Client: My target is a YcxB family protein from Flavobacterium, possibly a single domain of it: MKENFKNRIGVTSKLLFKEDVLEVFSKDIGSSELNFSGFENISEIKDYFFIALKTGLNIMIPKSEIKNVETLRDELKMITEKKGISFISELEWEWK

The starting binder is an antibody Fv: VH: EVQLVESGGGLVQPGGSLRLSCAASEISFRLTIMRWVRQAPGKGLEWVSDIDFYGSTDYADSVKGRFSISRDNSKNTMYLQMSDLRAEDTAVYYCARVSYISGELQVVWGQGTTVTVSS VL: DIQMTQSPASLSASVGDRVTISCQASQDVGRFLNWYQHKPGRAPKLLIFDATSLKTGVPSRFSGSGSGTHFTLTISSLQPEDIATYYCLQTRGYPPTFGGGTKVEIK

The predicted pose of the binder on its target:
């Protein structure tokens, strides 16, 4: 895990996969579209997925807001497979 | 269980065209890669083309401009339109479906269809 | 394009022998390296993904190692049903590229 996850774009409540983009909806902010070409890596810990952007920002996806976490993990891994970027699973990681 | 069935192979003259089909037995997850791989007689495996769920396509340099991959999600079918066929395109063509299921990479293959380009 | 150089091109070994097949990438492919088994008249079969991860249902005598540019597939005790051609495939970048293959035969 990177040392600072506090540089995040809102808490994500809905995801929609589209052509080469991920549409992200935050309850308090609305929606945005993220090009897959802008992804640096994808990671997970016990309760979250993170999408690291090449800009240095991270999208935080709480697993509690996801209907099927296993399906989302598989979809995120397919993005990392297609783009040749890392998928990093740290299920034992703890906040410090 | 996903099963893939190729069809549309056959004998064709140089300069001719064929359309290969790859039908899947069930609706795939939204994020899959569909792939064509070929094996010419006496040669190894060669990647030909990919199409992902988003419609992004990629081609080997040897077929770029002559082959066109497409998919019809309503029919669970992928196509390879081959044009301006040459002797070196003679091969067994396999389709494959690439996905992750429960954290494990899954690659499902068809049995292959033979394309022969000959005068 | 990333070239995959596979060696040896062929080998002949006895039942029970340890067999090692190597694959060298022209560029760093990280762990994006898969191993396939291909028997005549059959579709290819994925054995190893992410360089070292054994597919469910593949016998434990198969193992993969390496990262970056040098990878190996090992069969710890060769069996008659392992007669096949083995291919590495890099998927780090497009185009995905196969190694030239290693034909494994029983003496």
């Amino acid at each position: 895990m990177k040392e600072n996850f506090k540089n995040r774009i809102g808490v994500t409540s809905k995801l929609l996969f589209k052509e080469d983009v991920l549409e992200v909806f935050s309850k308090d902010i609305g929606s945005s579209e993220l090009n897959f070409s802008g992804f640096e890596n994808i990671s997970e810990i016990k309760d979250y997925f993170f999408i690291a952007l090449k800009t240095g920002l991270n999208i935080m996806i709480p697993k509690s807001e996801i209907k099927n976490v296993e399906t989302l993990r598989d979809e995120l891994k397919m993005i990392t497979e297609k783009k040749g970027i890392s998928f990093i699973s740290e299920l034992e990681w703890e906040w410090k | 269980e996903v099963q893939l069935v190729e069809s549309g192979g056959g004998l064709v003259q140089p300069g001719g065209s064929l359309r290969l089909s790859c039908a899947a037995s069930e609706i795939s997850f939204r994020l899959t890669i569909m792939r064509w791989v070929r094996q010419a007689p006496g040669k190894g495996l060669e990647w030909v083309s990919d199409i992902d769920f988003y419609g992004s396509t990629d081609y080997a340099d040897s077929v770029k401009g002559r082959f066109s991959i497409s998919r019809d999600n309503s029919k669970n079918t992928m196509y390879l339109q081959m044009s301006d066929l040459r002797a070196e395109d003679t091969a067994v063509y396999y389709c494959a479906r690439v996905s992750y299921i429960s954290g494990e990479l899954q690659v499902v293959w068809g049995q292959g269809t033979t394309v022969t380009v000959s005068s | 394009d990333i070239q995959m150089t596979q060696s040896p091109a062929s080998l002949s070994a006895s039942v029970g022998d340890r067999v090692t097949i190597s694959c060298q990438a022209s560029q760093d492919v990280g762990r994006f390296l898969n191993w396939y088994q291909h028997k005549p008249g059959r579709a290819p079969k994925l054995l190893i993904f992410d360089a070292t991860s054994l597919k469910t249902g593949v016998p434990s005598r198969f193992s993969g190692s390496g990262s970056g540019t040098h990878f190996t597939l090992t069969i710890s005790s060769l069996q008659p049903e392992d007669i096949a051609t083995y291919y590495c495939l890099q998927t780090r970048g497009y185009p995905p590229t196969f190694g030239g293959g290693t034909k494994v035969e029983i003496k």

Where do they meet?

Consultant: The structures and binding changes here all come from a model's predictions, not from measurement. Numbering is sequential along each chain and follows no antibody scheme.

The site centres on a target helix carrying D74, E75, K77, M78, E81 and K82. Heavy-chain L31, I33 and Y100 gather around M78, while heavy-chain D52 forms a salt bridge with K82. On one flank, heavy-chain Y54 rests against target F17, K18, E19 and F36. On the other, light-chain F32, T91 and R92 cover target E81 and the loop at G84 and I85.

Client: What happens in the first trial, heavy-chain Y54->K / heavy-chain V98->S / light-chain Y94->P?

Consultant: It is predicted to bind far worse than the start. Heavy-chain V98 only grazes the target, but the other mutations remove rings from the target's F17 patch and K82. Lost aromatic packing is a plausible cause, though the model cannot place this variant reliably.

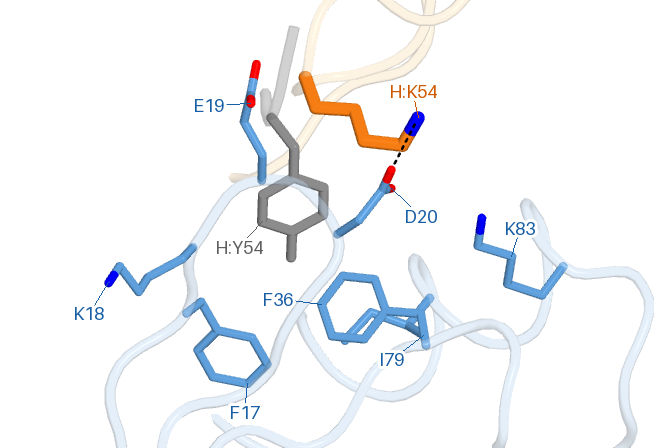
Heavy-chain Y54->K near target F17, K18, E19 and F36, with the old side chain gray, the new one orange and target residues blue. Dashes in these pictures mark polar contacts in a single prediction; the discussion ignores those that don't recur across predictions.

Client: And heavy-chain L31->M / heavy-chain I101->E?

Consultant: Computed binding goes up, and both mutations are carried forward. In CDR-H1, M31 keeps leucine's contact with target E75 and trades M78 for I79, which heavy-chain F53 now reaches too. Flexible methionine may fit this hydrophobic stretch better. Position 101 in CDR-H3 just brushes target D74 either way. A close approach between light-chain D50 and target E81, both negative, also disappears, so the credit cannot be assigned.

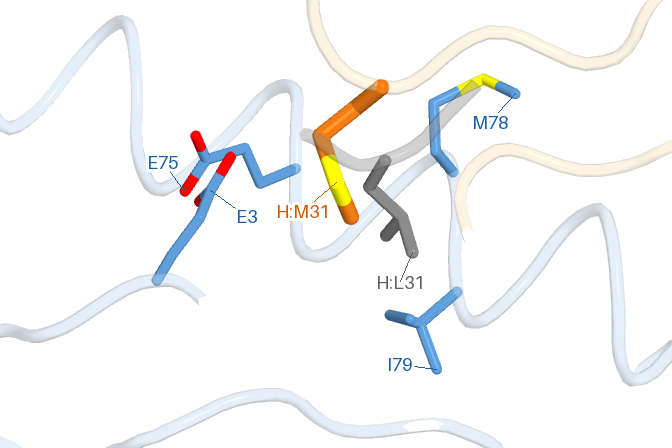
Heavy-chain L31->M beside target E75, M78 and I79.

Client: What about heavy-chain T32->I / heavy-chain Y54->F?

Consultant: This scores above the best design so far and replaces it. In CDR-H2, F54 meets the same target F17, K18, E19 and F36, while heavy-chain position 32 stays at the fringe of target M78. The patch may prefer a ring with no hydroxyl to desolvate, but the unchanged contacts do not explain the gain.

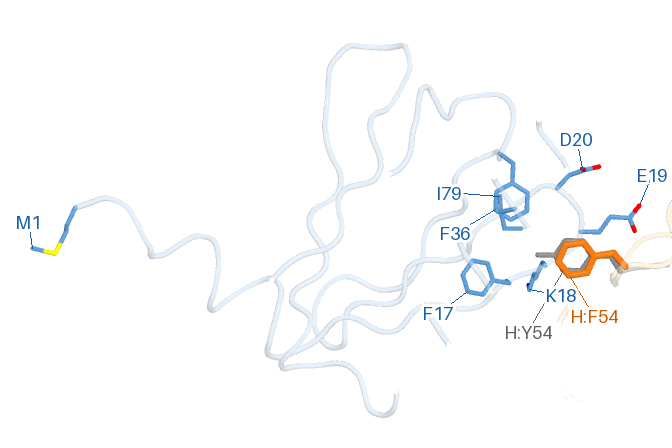
Heavy-chain Y54->F with target F17, K18, E19 and F36.

Client: How does heavy-chain F54->Y / heavy-chain Y100->W fare?

Consultant: It is much less likely to bind, by the model, and is dropped. Y54 gains a hydrogen bond to the target's K18 backbone but leaves F17. In CDR-H3, W100 still lies against target D74, K77 and M78, yet heavy-chain G103 loses its backbone hydrogen bond to K77, and heavy-chain F53 loses I79. The larger rings may nudge the loops out of place.

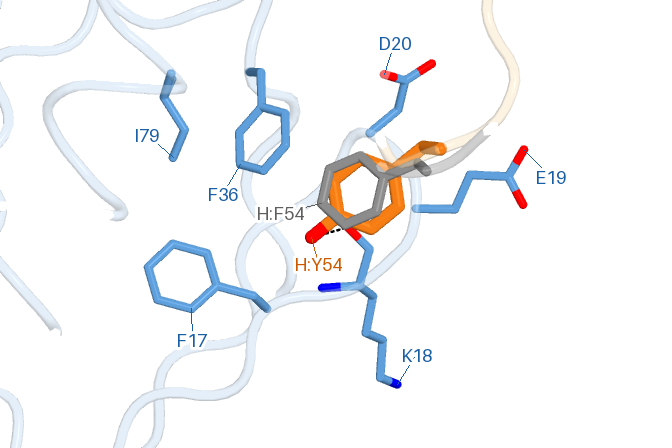
Heavy-chain F54->Y among target F17, K18, E19 and F36.

Client: What of heavy-chain F53->N / heavy-chain E101->R / light-chain T91->I?

Consultant: Computed binding falls steeply, and no dependable complex emerges. In the best design so far, which stands, heavy-chain F53 covers target M78, I79 and K82, and light-chain T91 hydrogen-bonds to E81. Asparagine lacks that broad nonpolar surface, and isoleucine cannot make that bond. Either loss could matter, as could the charge reversal near target D74.

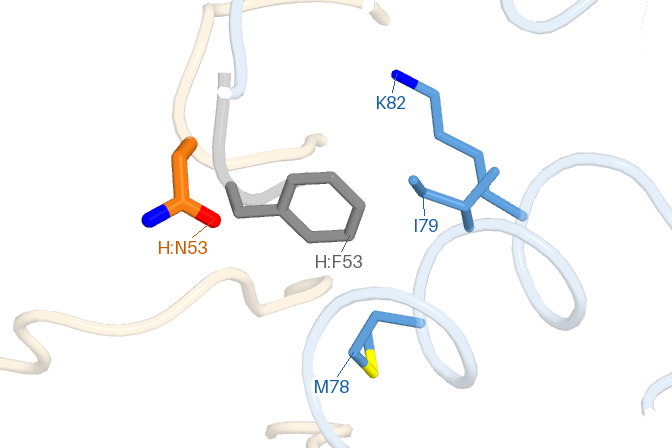
Heavy-chain F53->N next to target M78, I79 and K82.

Client: And heavy-chain D52->F / light-chain Y94->F?

Consultant: That scores far below the best design so far. In CDR-H2, F52 still touches target K82 but cannot pair with its charge as aspartate does. In CDR-L3, F94 loses tyrosine's contact with the same lysine, and heavy-chain F53 comes away from target I79 and K82. This suggests that the lysine is best held by an acid with rings alongside.

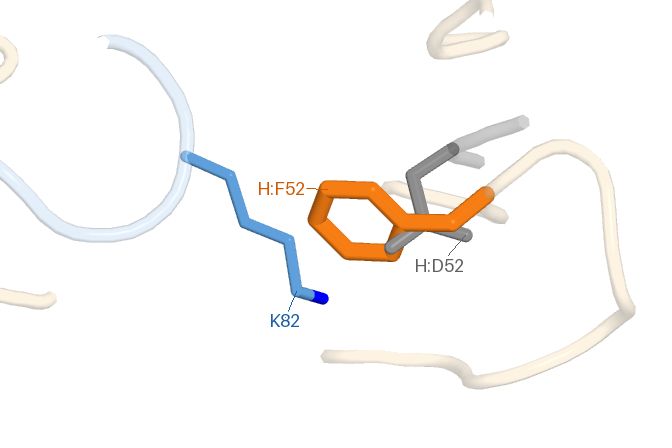
Heavy-chain D52->F beside target K82.

Client: What does heavy-chain F54->Y / light-chain F32->P do?

Consultant: The variant is predicted to bind much worse and is set aside. In CDR-L1, F32 spans target T80, G84 and I85, whereas proline makes no lasting contact. Heavy-chain Y54 misses target F36, and heavy-chain F53 loses M78, I79 and K82. Packing thins on both flanks, so either mutation could be responsible.

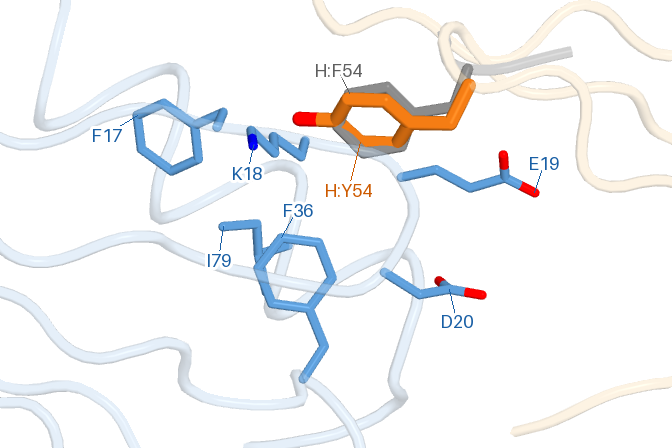
Heavy-chain F54->Y near target F17, K18, E19 and F36.

Client: How about heavy-chain F53->M / heavy-chain F54->E / light-chain R92->G?

Consultant: Binding is far less likely, by the model, so none is kept. With no trustworthy placement, only the old contacts offer clues. Both CDR-H2 rings go, and a negative charge enters a partly hydrophobic patch beside target E19. In CDR-L3, glycine removes the side chain that lies against target G84.

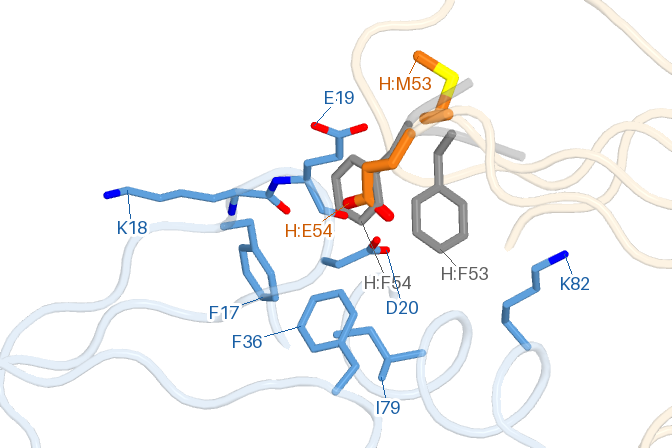
Heavy-chain F53->M / heavy-chain F54->E with target F17, E19, F36, I79 and K82.

Client: And heavy-chain R30->Y / light-chain R92->N?

Consultant: It scores far below the best design so far, and its position on the target is uncertain. Heavy-chain R30, in CDR-H1, forms a salt bridge with target D74 that tyrosine cannot reproduce. Light-chain R92 hydrogen-bonds to the target's G84 backbone, which the shorter asparagine may struggle to reach.

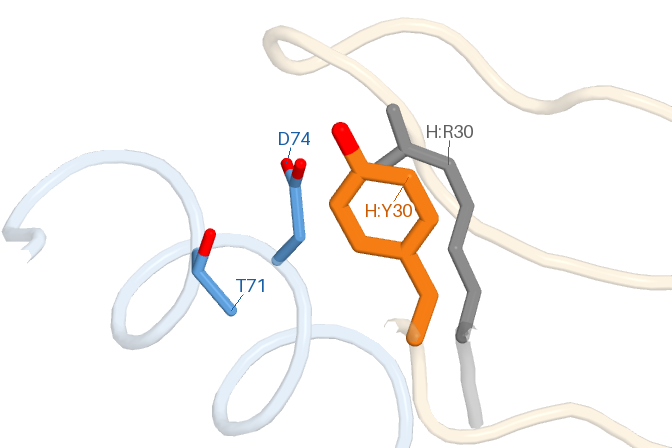
Heavy-chain R30->Y near target T71 and D74.

Client: What comes of heavy-chain F29->Y / heavy-chain S102->H / light-chain R92->K?

Consultant: It is predicted to bind better and becomes the best design so far. Heavy-chain position 29 stays clear of the target. Heavy-chain H102 keeps serine's hydrogen bond to target D74, which runs through the backbone. Light-chain K92, long and positive like arginine, preserves both the packing and the hydrogen bond at target G84. That may be why the mutations are tolerated, but it leaves the gain unexplained.

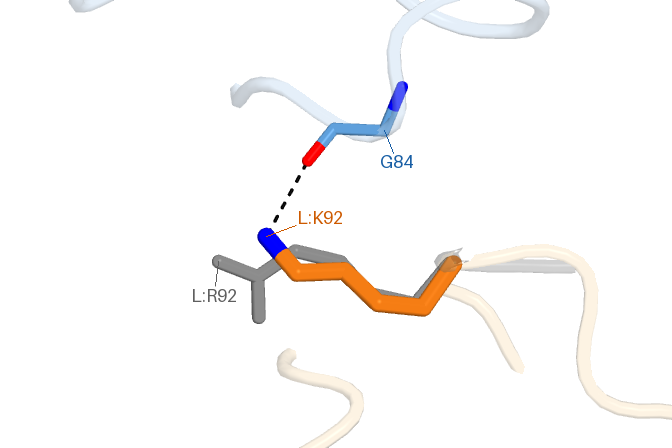
Light-chain R92->K beside target G84.

Client: What about heavy-chain F54->Y / light-chain F32->L / light-chain T91->A?

Consultant: Computed binding goes down, so these are discarded. Heavy-chain Y54 loses target F36. Light-chain L32 holds target G84 and I85 but gives up T80 and E81, and light-chain A91 has no hydroxyl to bond with E81. Light-chain K92 also stops packing against G84. The smaller side chains seem to cover the end of the helix less fully.

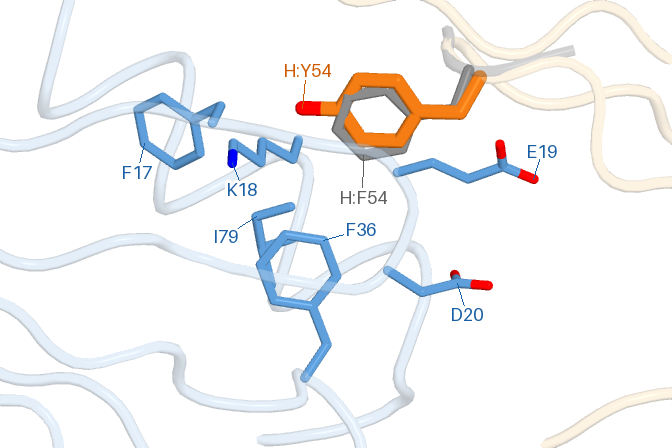
Heavy-chain F54->Y alongside target F17, K18, E19 and F36.

Client: And heavy-chain I33->E / heavy-chain S99->Y / heavy-chain Y100->R?

Consultant: The model rates it far less likely to bind than the best design so far and finds no convincing arrangement. All three original residues border target M78: I33 also touches K82, Y100 also touches D74 and K77, and S99 only skims the methionine. Surrounding that nonpolar side chain with charges and extra bulk probably disrupts the centre of the interface.

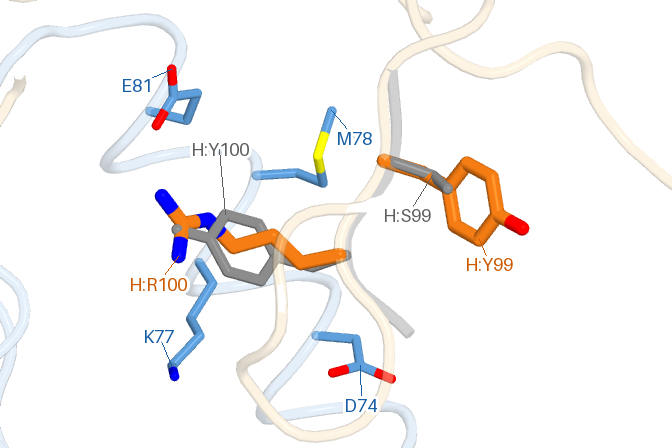
Heavy-chain S99->Y / heavy-chain Y100->R, overlaid on the earlier design's pose, with target D74, K77, M78 and E81.

Client: How does heavy-chain R30->I / heavy-chain S56->R do?

Consultant: It is predicted to bind worse and is not kept. In CDR-H2, S56 hardly reaches target K82, whereas R56 forms salt bridges with target E19 and D20. Meanwhile, I30 loses the bridge to target D74. New charge pairs on a loop may not repay the one lost on the helix, although this trial cannot separate the effects.

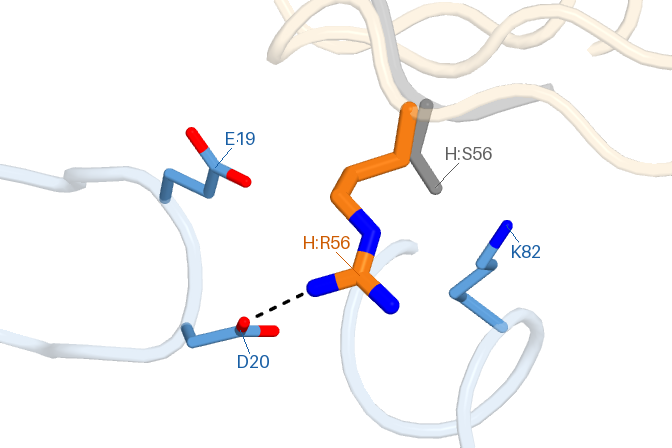
Heavy-chain S56->R with target E19, D20 and K82.

Client: What of heavy-chain S56->G / light-chain F32->Y?

Consultant: Computed binding drops sharply, and the best design so far stays. Light-chain Y32 retains target E81, G84 and I85 and adds hydrogen bonds to the T80 and I85 backbone. Heavy-chain G56 gives up only a glancing contact with target K82. These contacts do not account for the drop, though burying a hydroxyl or loosening CDR-H2 might carry a cost.

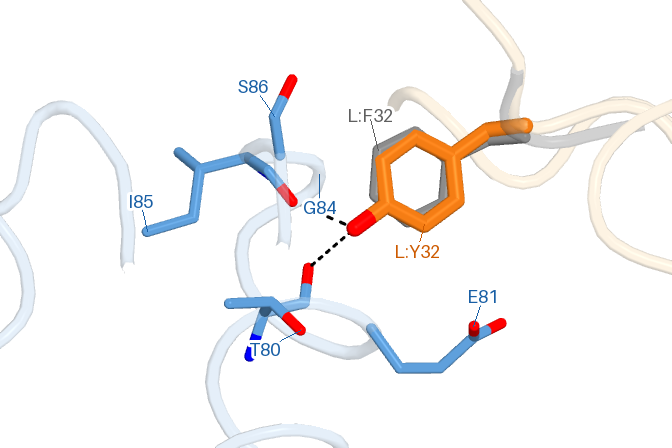
Light-chain F32->Y near target T80, E81, G84 and I85.

Client: And heavy-chain R30->K / light-chain K92->H?

Consultant: This scores below the best design so far. Heavy-chain K30 stays positive but loses the salt bridge to target D74, perhaps lacking arginine's reach. Light-chain H92 keeps the hydrogen bond to target G84 without the packing. Heavy-chain F54 also slips off target F17, and light-chain F32 off E81.

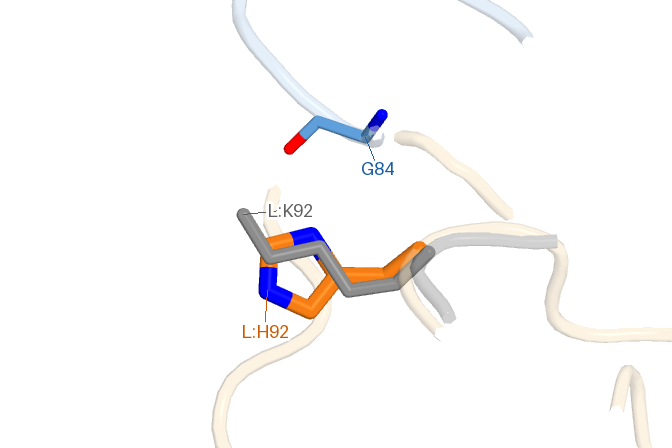
Light-chain K92->H beside target G84.

Client: Which design is best overall?

Consultant: The one from the tenth trial: VH: EVQLVESGGGLVQPGGSLRLSCAASEISYRMIIMRWVRQAPGKGLEWVSDIDFFGSTDYADSVKGRFSISRDNSKNTMYLQMSDLRAEDTAVYYCARVSYEHGELQVVWGQGTTVTVSS VL: DIQMTQSPASLSASVGDRVTISCQASQDVGRFLNWYQHKPGRAPKLLIFDATSLKTGVPSRFSGSGSGTHFTLTISSLQPEDIATYYCLQTKGYPPTFGGGTKVEIK

It carries heavy-chain F29->Y / L31->M / T32->I / Y54->F / I101->E / S102->H and light-chain R92->K. It is predicted to bind far better than the start, with a confidently modelled interface.

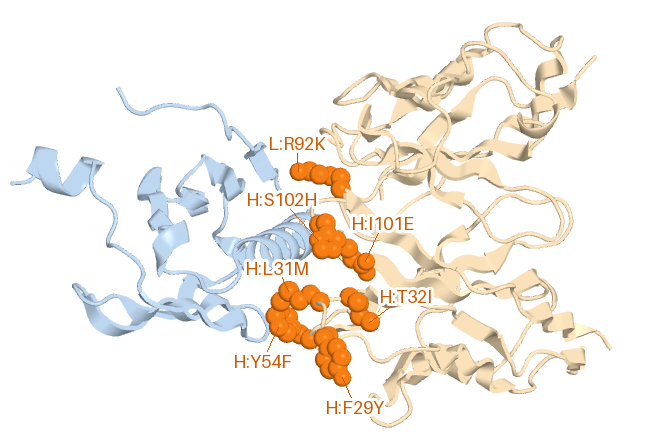
The whole final complex, with the target pale blue, the binder pale orange and side chains that differ from the start as orange spheres.

Client: So what does this target want from a binder?

Consultant: The predictions favor a hydrophobic centre, with heavy-chain M31, I33, F53 and Y100 around target M78. They favor a phenylalanine on each flank: heavy-chain F54 against target F17 and F36, and light-chain F32 over the end of the helix.

Around that packing, they favor specific polar partners. Target D74 takes heavy-chain R30 and backbone hydrogen bonds from heavy-chain H102 and G103. Target K82 takes the acids heavy-chain D52 and D58, with light-chain Y94 alongside. Target E81 takes the hydroxyl of light-chain T91, and G84 takes a long lysine or arginine at light-chain position 92.

Every trial combines mutations, so each preference is an inference. With that limit, the predictions argue against putting charges in the hydrophobic contacts, removing or enlarging the interface rings, turning the flanking phenylalanines into tyrosines, and giving up the salt bridges to target D74 and K82, even when new contacts appear elsewhere.